What changes a minibinder's predicted grip on the flagellar regulator FlbT

The target is the flagellar biosynthesis repressor FlbT from Hyphomicrobiales, possibly a single domain of it, with the sequence: MNITLRAGEKLYINGAVIRIDRKATIELLNDVTFLLENHVMQVDQATTPLRQIYFAVQVALMDPSSTETALSLSRRLIEGALQVFQNPAVLAGLKTVATQVERSRNFEALKTLRGMFPLEAAEMAGAPPSSPQHAA

The binder is a 69-residue minibinder, and the first template was: VRKEFLRFFKFIRIIIEALVKGDISKEEVYEMAEKYLKSTDGDDDDDSDVEYLFEIVSEFYKILKKFKK

Predicted complex (target, then binder):
Amino acid sequence: MNITLRAGEKLYINGAVIRIDRKATIELLNDVTFLLENHVMQVDQATTPLRQIYFAVQVALMDPSSTETALSLSRRLIEGALQVFQNPAVLAGLKTVATQVERSRNFEALKTLRGMFPLEAAEMAGAPPSSPQHAA
Amino acid sequence: VRKEFLRFFKFIRIIIEALVKGDISKEEVYEMAEKYLKSTDGDDDDDSDVEYLFEIVSEFYKILKKFKK
Repeated sequence: MNITLRAGEKLYINGAVIRIDRKATIELLNDVTFLLENHVMQVDQATTPLRQIYFAVQVALMDPSSTETALSLSRRLIEGALQVFQNPAVLAGLKTVATQVERSRNFEALKTLRGMFPLEAAEMAGAPPSSPQHAA
Repeated sequence: VRKEFLRFFKFIRIIIEALVKGDISKEEVYEMAEKYLKSTDGDDDDDSDVEYLFEIVSEFYKILKKFKK
């Protein structure tokens, strides 16, 4: 797998933090779990159900000592979110994330969650499917 | 169950906002959790559900506090 990093960009891999001083492409020759800096969520950003799930999965990737606890938390948060959201695309994405987490595909789970953030924002900001703007 | 999860996610947001504004103690989190998670409960036979949510809140608080710094 090839990873392209920009100058100054960080890579989180197996508890190590690597910073590149110039643009480079790194080839991973085996299967390893990693997280790119631009995909790291800060605590103050974890304010919605999907972002809370994202943060828990992210902790499992960044902190090996917390992996089991963080993944257990993420599964419980996913179960809760499945009870809350009504948008079929969000529900389908949550089921995909649950499968990805179960199979230790945590990087893919974060990618799936990032794609769902616009859908979550629309559901939380907008009315149900019977929105007056839509009906008009 | 759905109502309990809605309250839970709102409560987690409240904790995060408090942590961002300034530090809150573990004791303060438990006091807020007890009031918030129990205050709309007209039926007290759901103690196991409330305790389950307290455990989730406790674990989430630990993770959030660890990574705030």

Both the structures and the effect of every sequence change described here were computed by a structure prediction model, not measured at the bench.

The first round combined two mutations in the binder's first helix, F9N and I12L. In the template, the binder's Phe9 sat in a greasy patch formed by the target's Pro49, Leu77, Gly80, Ala81 and Val84, while Ile12 rested on the target's Gln52. The pair was predicted to bind worse, so the template kept Phe9 and Ile12. The variant's placement was too uncertain to read new contacts from it. A likely reason is that Asn is smaller and polar, a poor replacement for an aromatic ring among nonpolar neighbors, though I12L came along and its share is unknown.

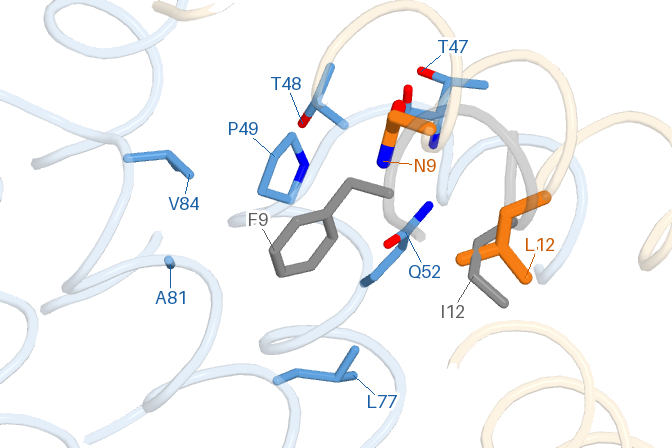
Close-up of F9N and I12L, with the old side chains in gray, the new ones in orange and the target's Thr47, Thr48, Pro49, Gln52, Leu77, Ala81 and Val84 in blue. Dashes in these pictures mark polar contacts in a single prediction; some don't hold up in repeat predictions, and the text doesn't count them.

The next round went back to the same template and tried R2H with E55Y. The binder's Arg2, in the loop before the first helix, lay against the target's Gln83 and its side chain hydrogen bonded to that residue's backbone. Glu55, on the third helix, only grazed the target's Arg76. The modelled interface deteriorated, and neither mutation was kept. No new contacts could be read reliably. E55Y did remove a negative charge near a positively charged target residue, which may have hurt, but the two changes were not separated.

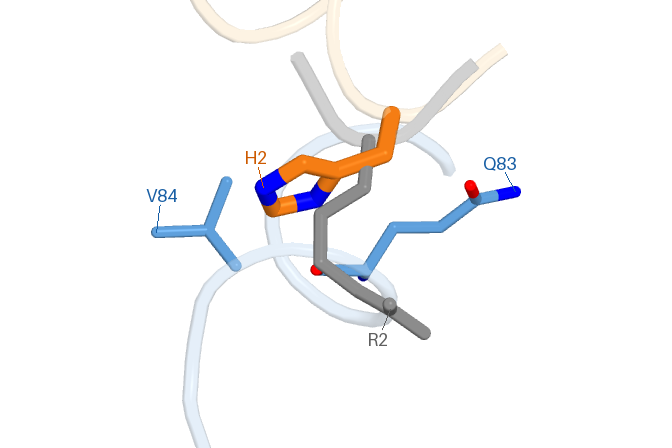
Close-up of R2H beside the target's Gln83 and Val84.

Three mutations came next: V1I, Y52F and I63V. The binder's Val1 had marginal contact with the target's Gln83, Tyr52 lay over the target's Arg76, and Ile63 filled a space between the target's Phe55, Val59 and Ala70. Together they were expected to reduce affinity, and the template stayed as it was. The variant's pose was again too unsure to interpret. Y52F gives up a hydroxyl and I63V a little nonpolar bulk, so either loss could have contributed.

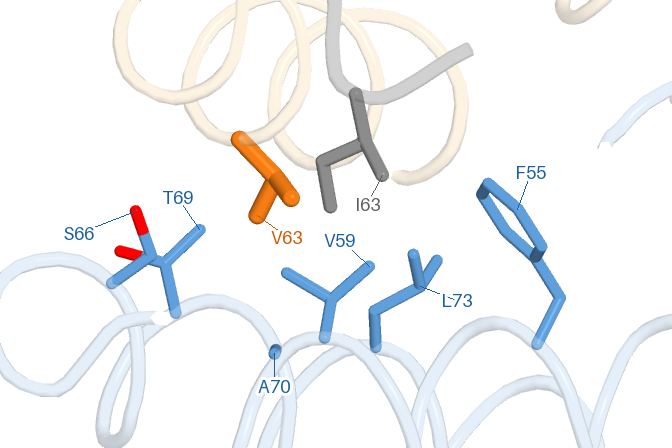
Close-up of I63V with the target's Phe55, Val59, Ser66, Thr69, Ala70 and Leu73.

Position 52 came up again in the following round, as Y52W, together with I56V one helical turn further along. Both original side chains, Tyr52 and Ile56, rested on the target's Arg76. This pair was predicted to bind far more tightly, and it became the new template. Trp52 now covered the target's Arg76 and Gly80, and its side chain hydrogen bonded to the backbone of Arg76. Val56 reached the target's Leu73 and Leu77 as well as Arg76. The broader aromatic surface of Trp probably helped, although the round does not separate it from I56V. At the other end of the site, Val1 gained contact with the target's Phe85, and its backbone hydrogen bonded to the target's Gln86 and Glu123.

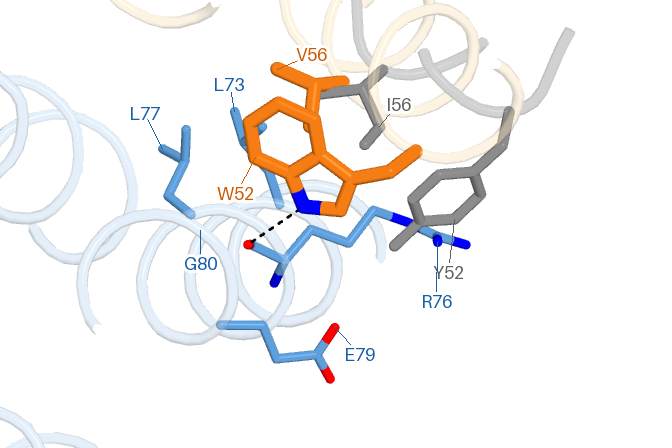
Close-up of Y52W and I56V around the target's Leu73, Arg76, Leu77, Glu79 and Gly80.

On that new template, a round tested R2W, R13Y and K66L. The binder's Arg2 now had side-chain hydrogen bonds to the backbone of the target's Leu82 and Gln83, a backbone-to-backbone hydrogen bond with Val84, and contact with Gln86. Arg13 rested on the target's Thr47, and Lys66 hydrogen bonded to the target's Ser65 and Ser66. The predicted effect was strongly negative, and all three mutations were dropped. The new placement could not be trusted in detail. All three replaced a positively charged side chain with an uncharged one, so lost polar contacts are a plausible cause, with no way to rank the three.

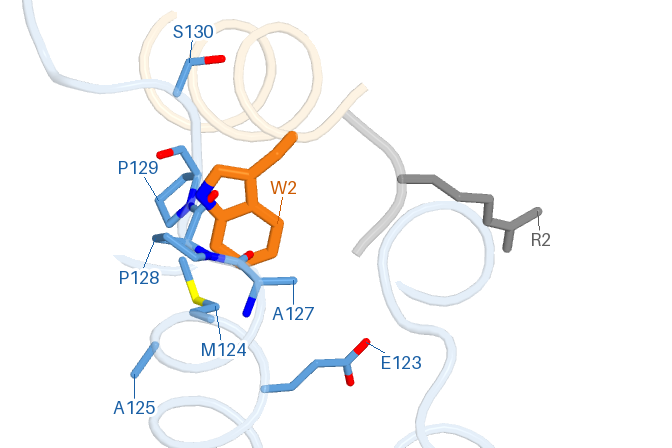
R2W laid onto the earlier design's pose, near the target's Glu123, Met124, Ala125, Ala127, Pro128, Pro129 and Ser130.

Another round changed neighbors near the binder's C-terminus, K66H and F67Q. Lys66 had the serine hydrogen bonds just described, and Phe67 lay against the target's Val59. The variant was predicted to bind about as well as the template, which was left unchanged. His66 hydrogen bonded to the target's Asp63 and Ser65, while Gln67 made only slight contact with Phe55, Val59 and Asp63. The retained polar contacts at 66 may have offset the weaker packing at 67.

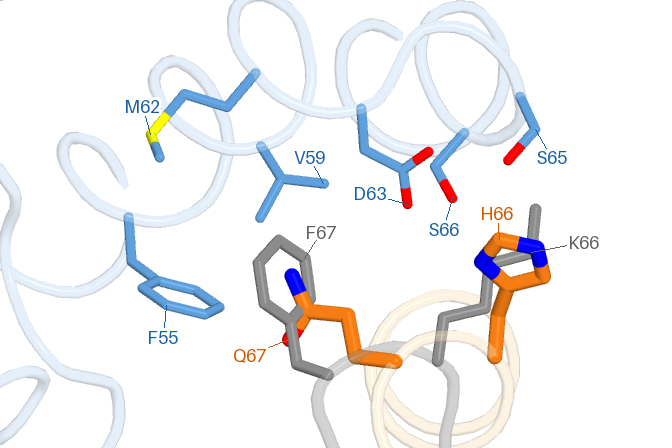
Close-up of K66H and F67Q with the target's Phe55, Val59, Met62, Asp63, Ser65 and Ser66.

The round after that joined L6W on the first helix to W52L and V56L on the third. Leu6 touched the target's Val84, Trp52 held Arg76 and Gly80, and Val56 sat among the target's Leu73, Arg76 and Leu77. The modelled interface deteriorated badly, and the template kept its three residues. Trp6 still rested on Val84, but Leu52 had little more than a brush with Arg76 and had lost the hydrogen bond, and Leu56 kept only Arg76. The contacts of Val1 with Phe85, Gln86 and Glu123 disappeared too. Losing the aromatic ring at 52 is a reasonable suspect, but not an isolated one.

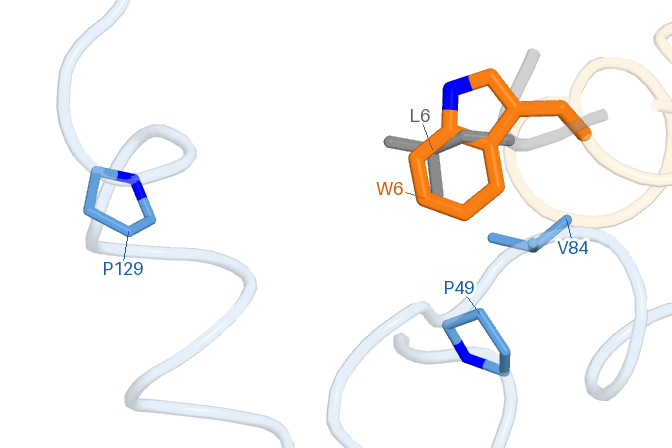
Close-up of L6W beside the target's Pro49, Val84 and Pro129.

R2H returned in a round with E59Y and I63L. Arg2 still had its hydrogen bonds around the target's Leu82 to Val84. Glu59 formed a salt bridge with the target's Arg76, hydrogen bonded to Ser72 and to the backbone of Leu73, and also touched Thr69. Ile63 lay among Val59, Thr69, Ala70 and Leu73. The combination was predicted to bind far more weakly and was not carried forward. Its contacts could not be assigned with confidence. Tyr cannot supply the negative charge that Glu59 offered to Arg76, which probably mattered, alongside whatever the other two mutations did.

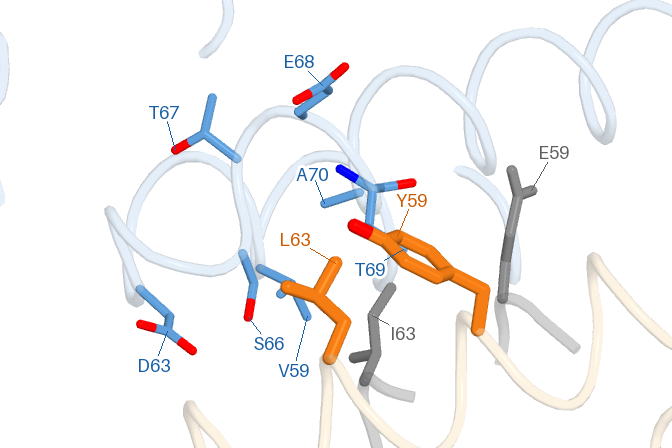
E59Y and I63L laid onto the earlier design's pose, near the target's Val59, Asp63, Ser66, Thr67, Glu68, Thr69 and Ala70.

A gentler change at the same glutamate, E59D, was paired with F5W. Phe5, on the first helix, rested on the target's Gly80 and Gln83, and Glu59 had the polar network described above. This round was expected to reduce affinity, so both original residues stayed. Asp59 kept contact with Thr69 and Leu73 but lost its hydrogen bonds and the salt bridge to Arg76, perhaps because its side chain is shorter. Trp5 moved to Arg76 and Gly80, and Val1 again lost its contacts with Phe85, Gln86 and Glu123.

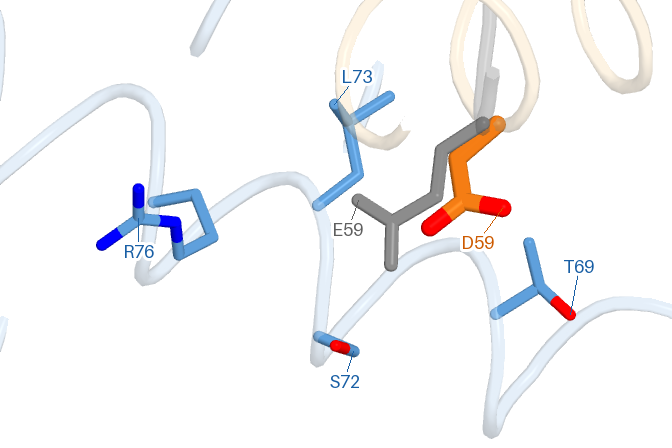
Close-up of E59D with the target's Thr69, Ser72, Leu73 and Arg76.

Position 5 was then taken in the opposite direction, with F5A, alongside F67R. Phe5 still lay on the target's Gly80 and Gln83, and Phe67 on Val59. The predicted effect was positive, and both mutations entered the template. Ala5 sat against Gln83 and Val84, while Arg67 had no lasting contact with the target. A small side chain may let the first helix fit this stretch more comfortably, but F67R could equally have contributed.

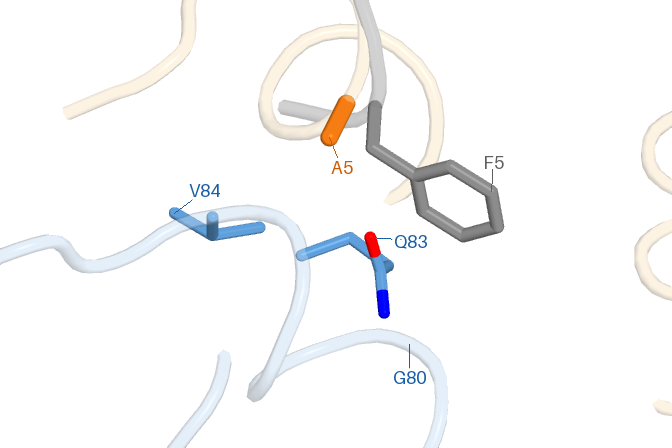
Close-up of F5A near the target's Gly80, Gln83 and Val84.

From this updated template, a round tried L6I with K66H. Leu6 now touched the target's Pro49, Val84 and Met124, and Lys66 hydrogen bonded to Ser65. The pair was predicted to bind much worse, and the template was retained. Ile6 had only a faint contact with Val84, and His66 was similarly loose beside Asp63, Ser65 and Ser66. Val1 also lost Val84, Phe85 and its backbone hydrogen bond to Gln86. The different shape of Ile probably filled the pocket at 6 less well, though K66H was changed at the same time.

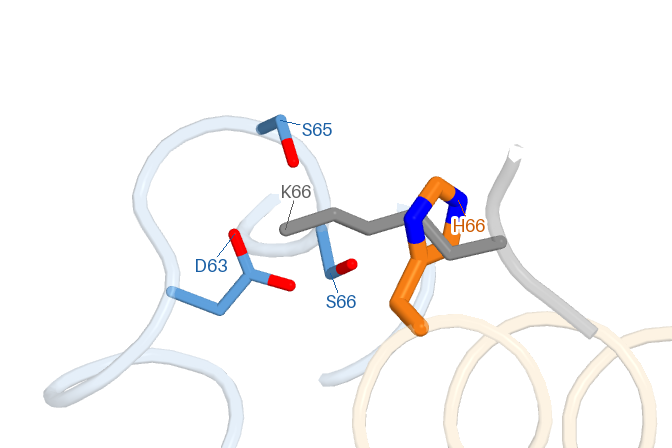
Close-up of K66H with the target's Asp63, Ser65 and Ser66.

Next came three mutations away from the interface: L19I on the first helix, D45L in the loop and E51Q on the third helix. None of the original residues had a steady contact with the target. Even so, the design was predicted to bind better, and all three were carried forward. The new residues did not touch the target either, so the contacts do not explain the gain. An effect on the binder's own fold is possible, but nothing here shows it.

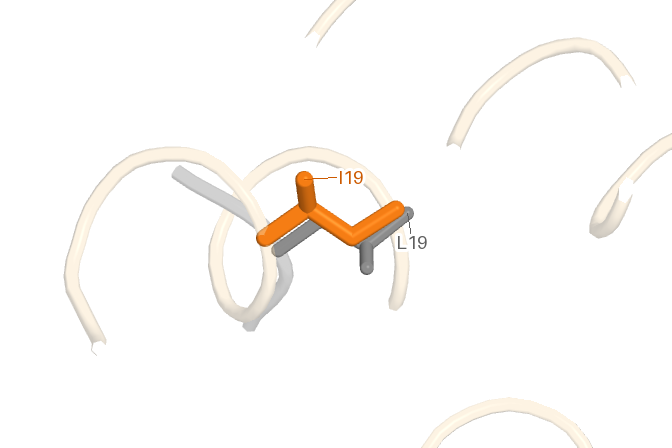
Close-up of L19I, where no target residue is close enough to be drawn.

R7K and E55D followed. Arg7 made no steady contact with the target, whereas Glu55 now lay against the target's Arg76 and formed a salt bridge with it. Predicted affinity was essentially unchanged, and the template kept Arg7 and Glu55. Asp55 preserved both the contact and the salt bridge, and Lys7 preserved the positive charge, which fits the flat result.

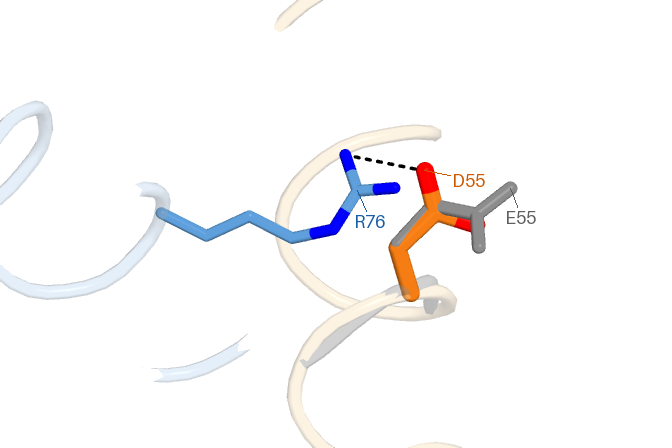
Close-up of E55D beside the target's Arg76.

Two small hydrophobic swaps on the first helix, I12V and V20I, made up another round. Ile12 rested on the target's Gln52 and Val20 on Val43. The modelled interface neither improved nor deteriorated noticeably, so neither swap was adopted. Both new residues kept the same partners, as might be expected from side chains so alike.

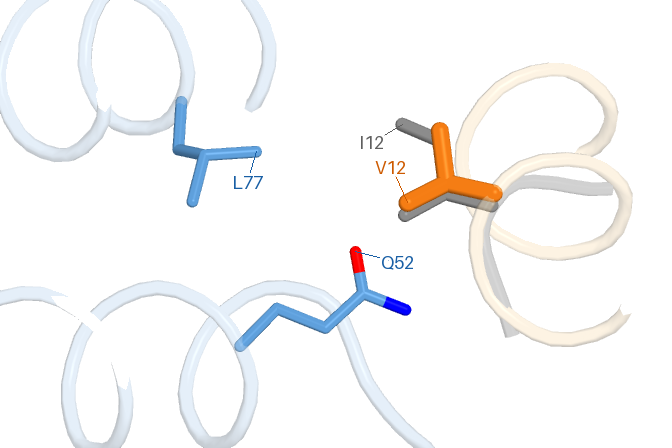
Close-up of I12V near the target's Gln52 and Leu77.

I12V was tried again, this time with E55D. The starting contacts were those already described, Ile12 on Gln52 and Glu55 paired with Arg76. Once more the variant was predicted to bind about equally well, and the template did not change. Val12 stayed on Gln52 and Asp55 kept its salt bridge, so the chemistry at both places was largely conserved.

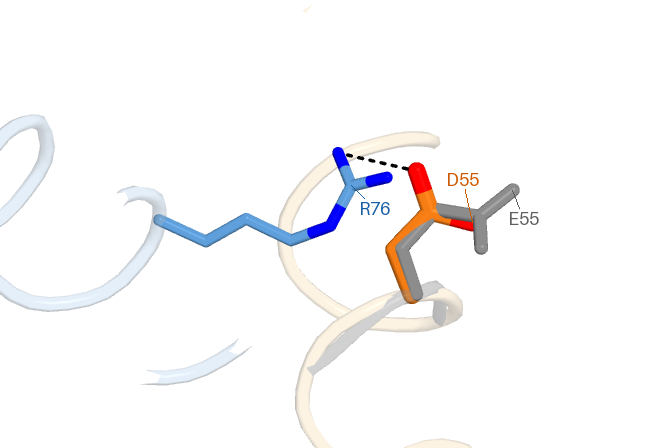
Close-up of E55D and the target's Arg76.

The following round paired K65I with K66H. Lys65 had no steady contact with the target, and Lys66 now had only light contact with Asp63, Ser65 and Ser66. The predicted effect was close to nil, and both lysines remained. His66 hydrogen bonded to Ser65, while Ile65 still touched nothing on the target. That one polar contact evidently did not shift the overall prediction.

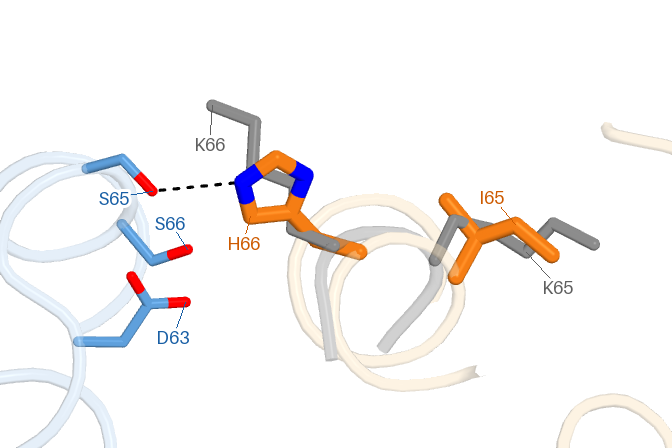
Close-up of K66H and K65I with the target's Asp63, Ser65 and Ser66.

The best design was therefore the template that came out of the L19I, D45L and E51Q round, predicted to bind far better than the starting one: VRKEALRFFKFIRIIIEAIVKGDISKEEVYEMAEKYLKSTDGDDLDDSDVQWLFEVVSEFYKILKKRKK

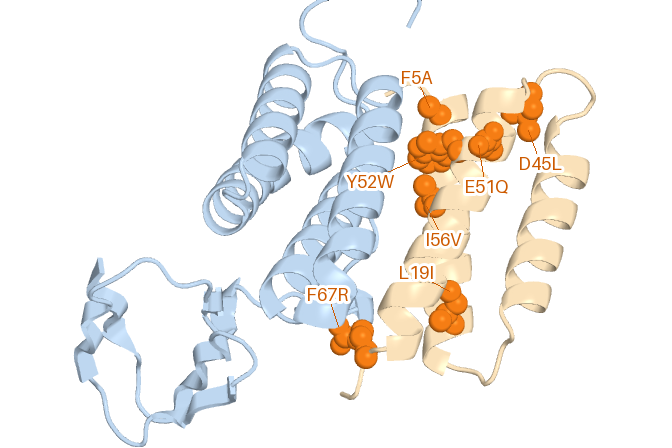
The whole final complex, with the target in pale blue, the binder in pale orange and the side chains that differ from the start as orange spheres.

Taken together, the predictions favor a binder that treats the target's Arg76 as the anchor for its third helix. Trp at 52 should cover it, Glu at 55 and 59 should offer negative charge, and Val at 56 should fit beside Leu73 and Leu77. Asp looked acceptable at 55 but not clearly at 59, where it lost the salt bridge in a losing round. Ile at 63 suits the nonpolar surface around Val59, Ala70 and Leu73; Val and Leu there appeared only in losing combinations.

On the first helix, the predictions favor Phe at 9 and Leu at 6 against Pro49 and Val84, with a small Ala at 5. Position 12 needs only a modest hydrophobic residue, Ile or Val. In the leading loop, Arg at 2 is the safer choice, since His and Trp featured only in losing rounds. Position 66 tolerated His in two of its three combinations, and 67 did not need its Phe.

The things to avoid are a polar residue at 9, the loss of the aromatic at 52, and the loss of negative charge at 59. Most of these mutations were tested in company, so the lessons are leads rather than isolated effects, and whether any of these designs truly binds remains unknown.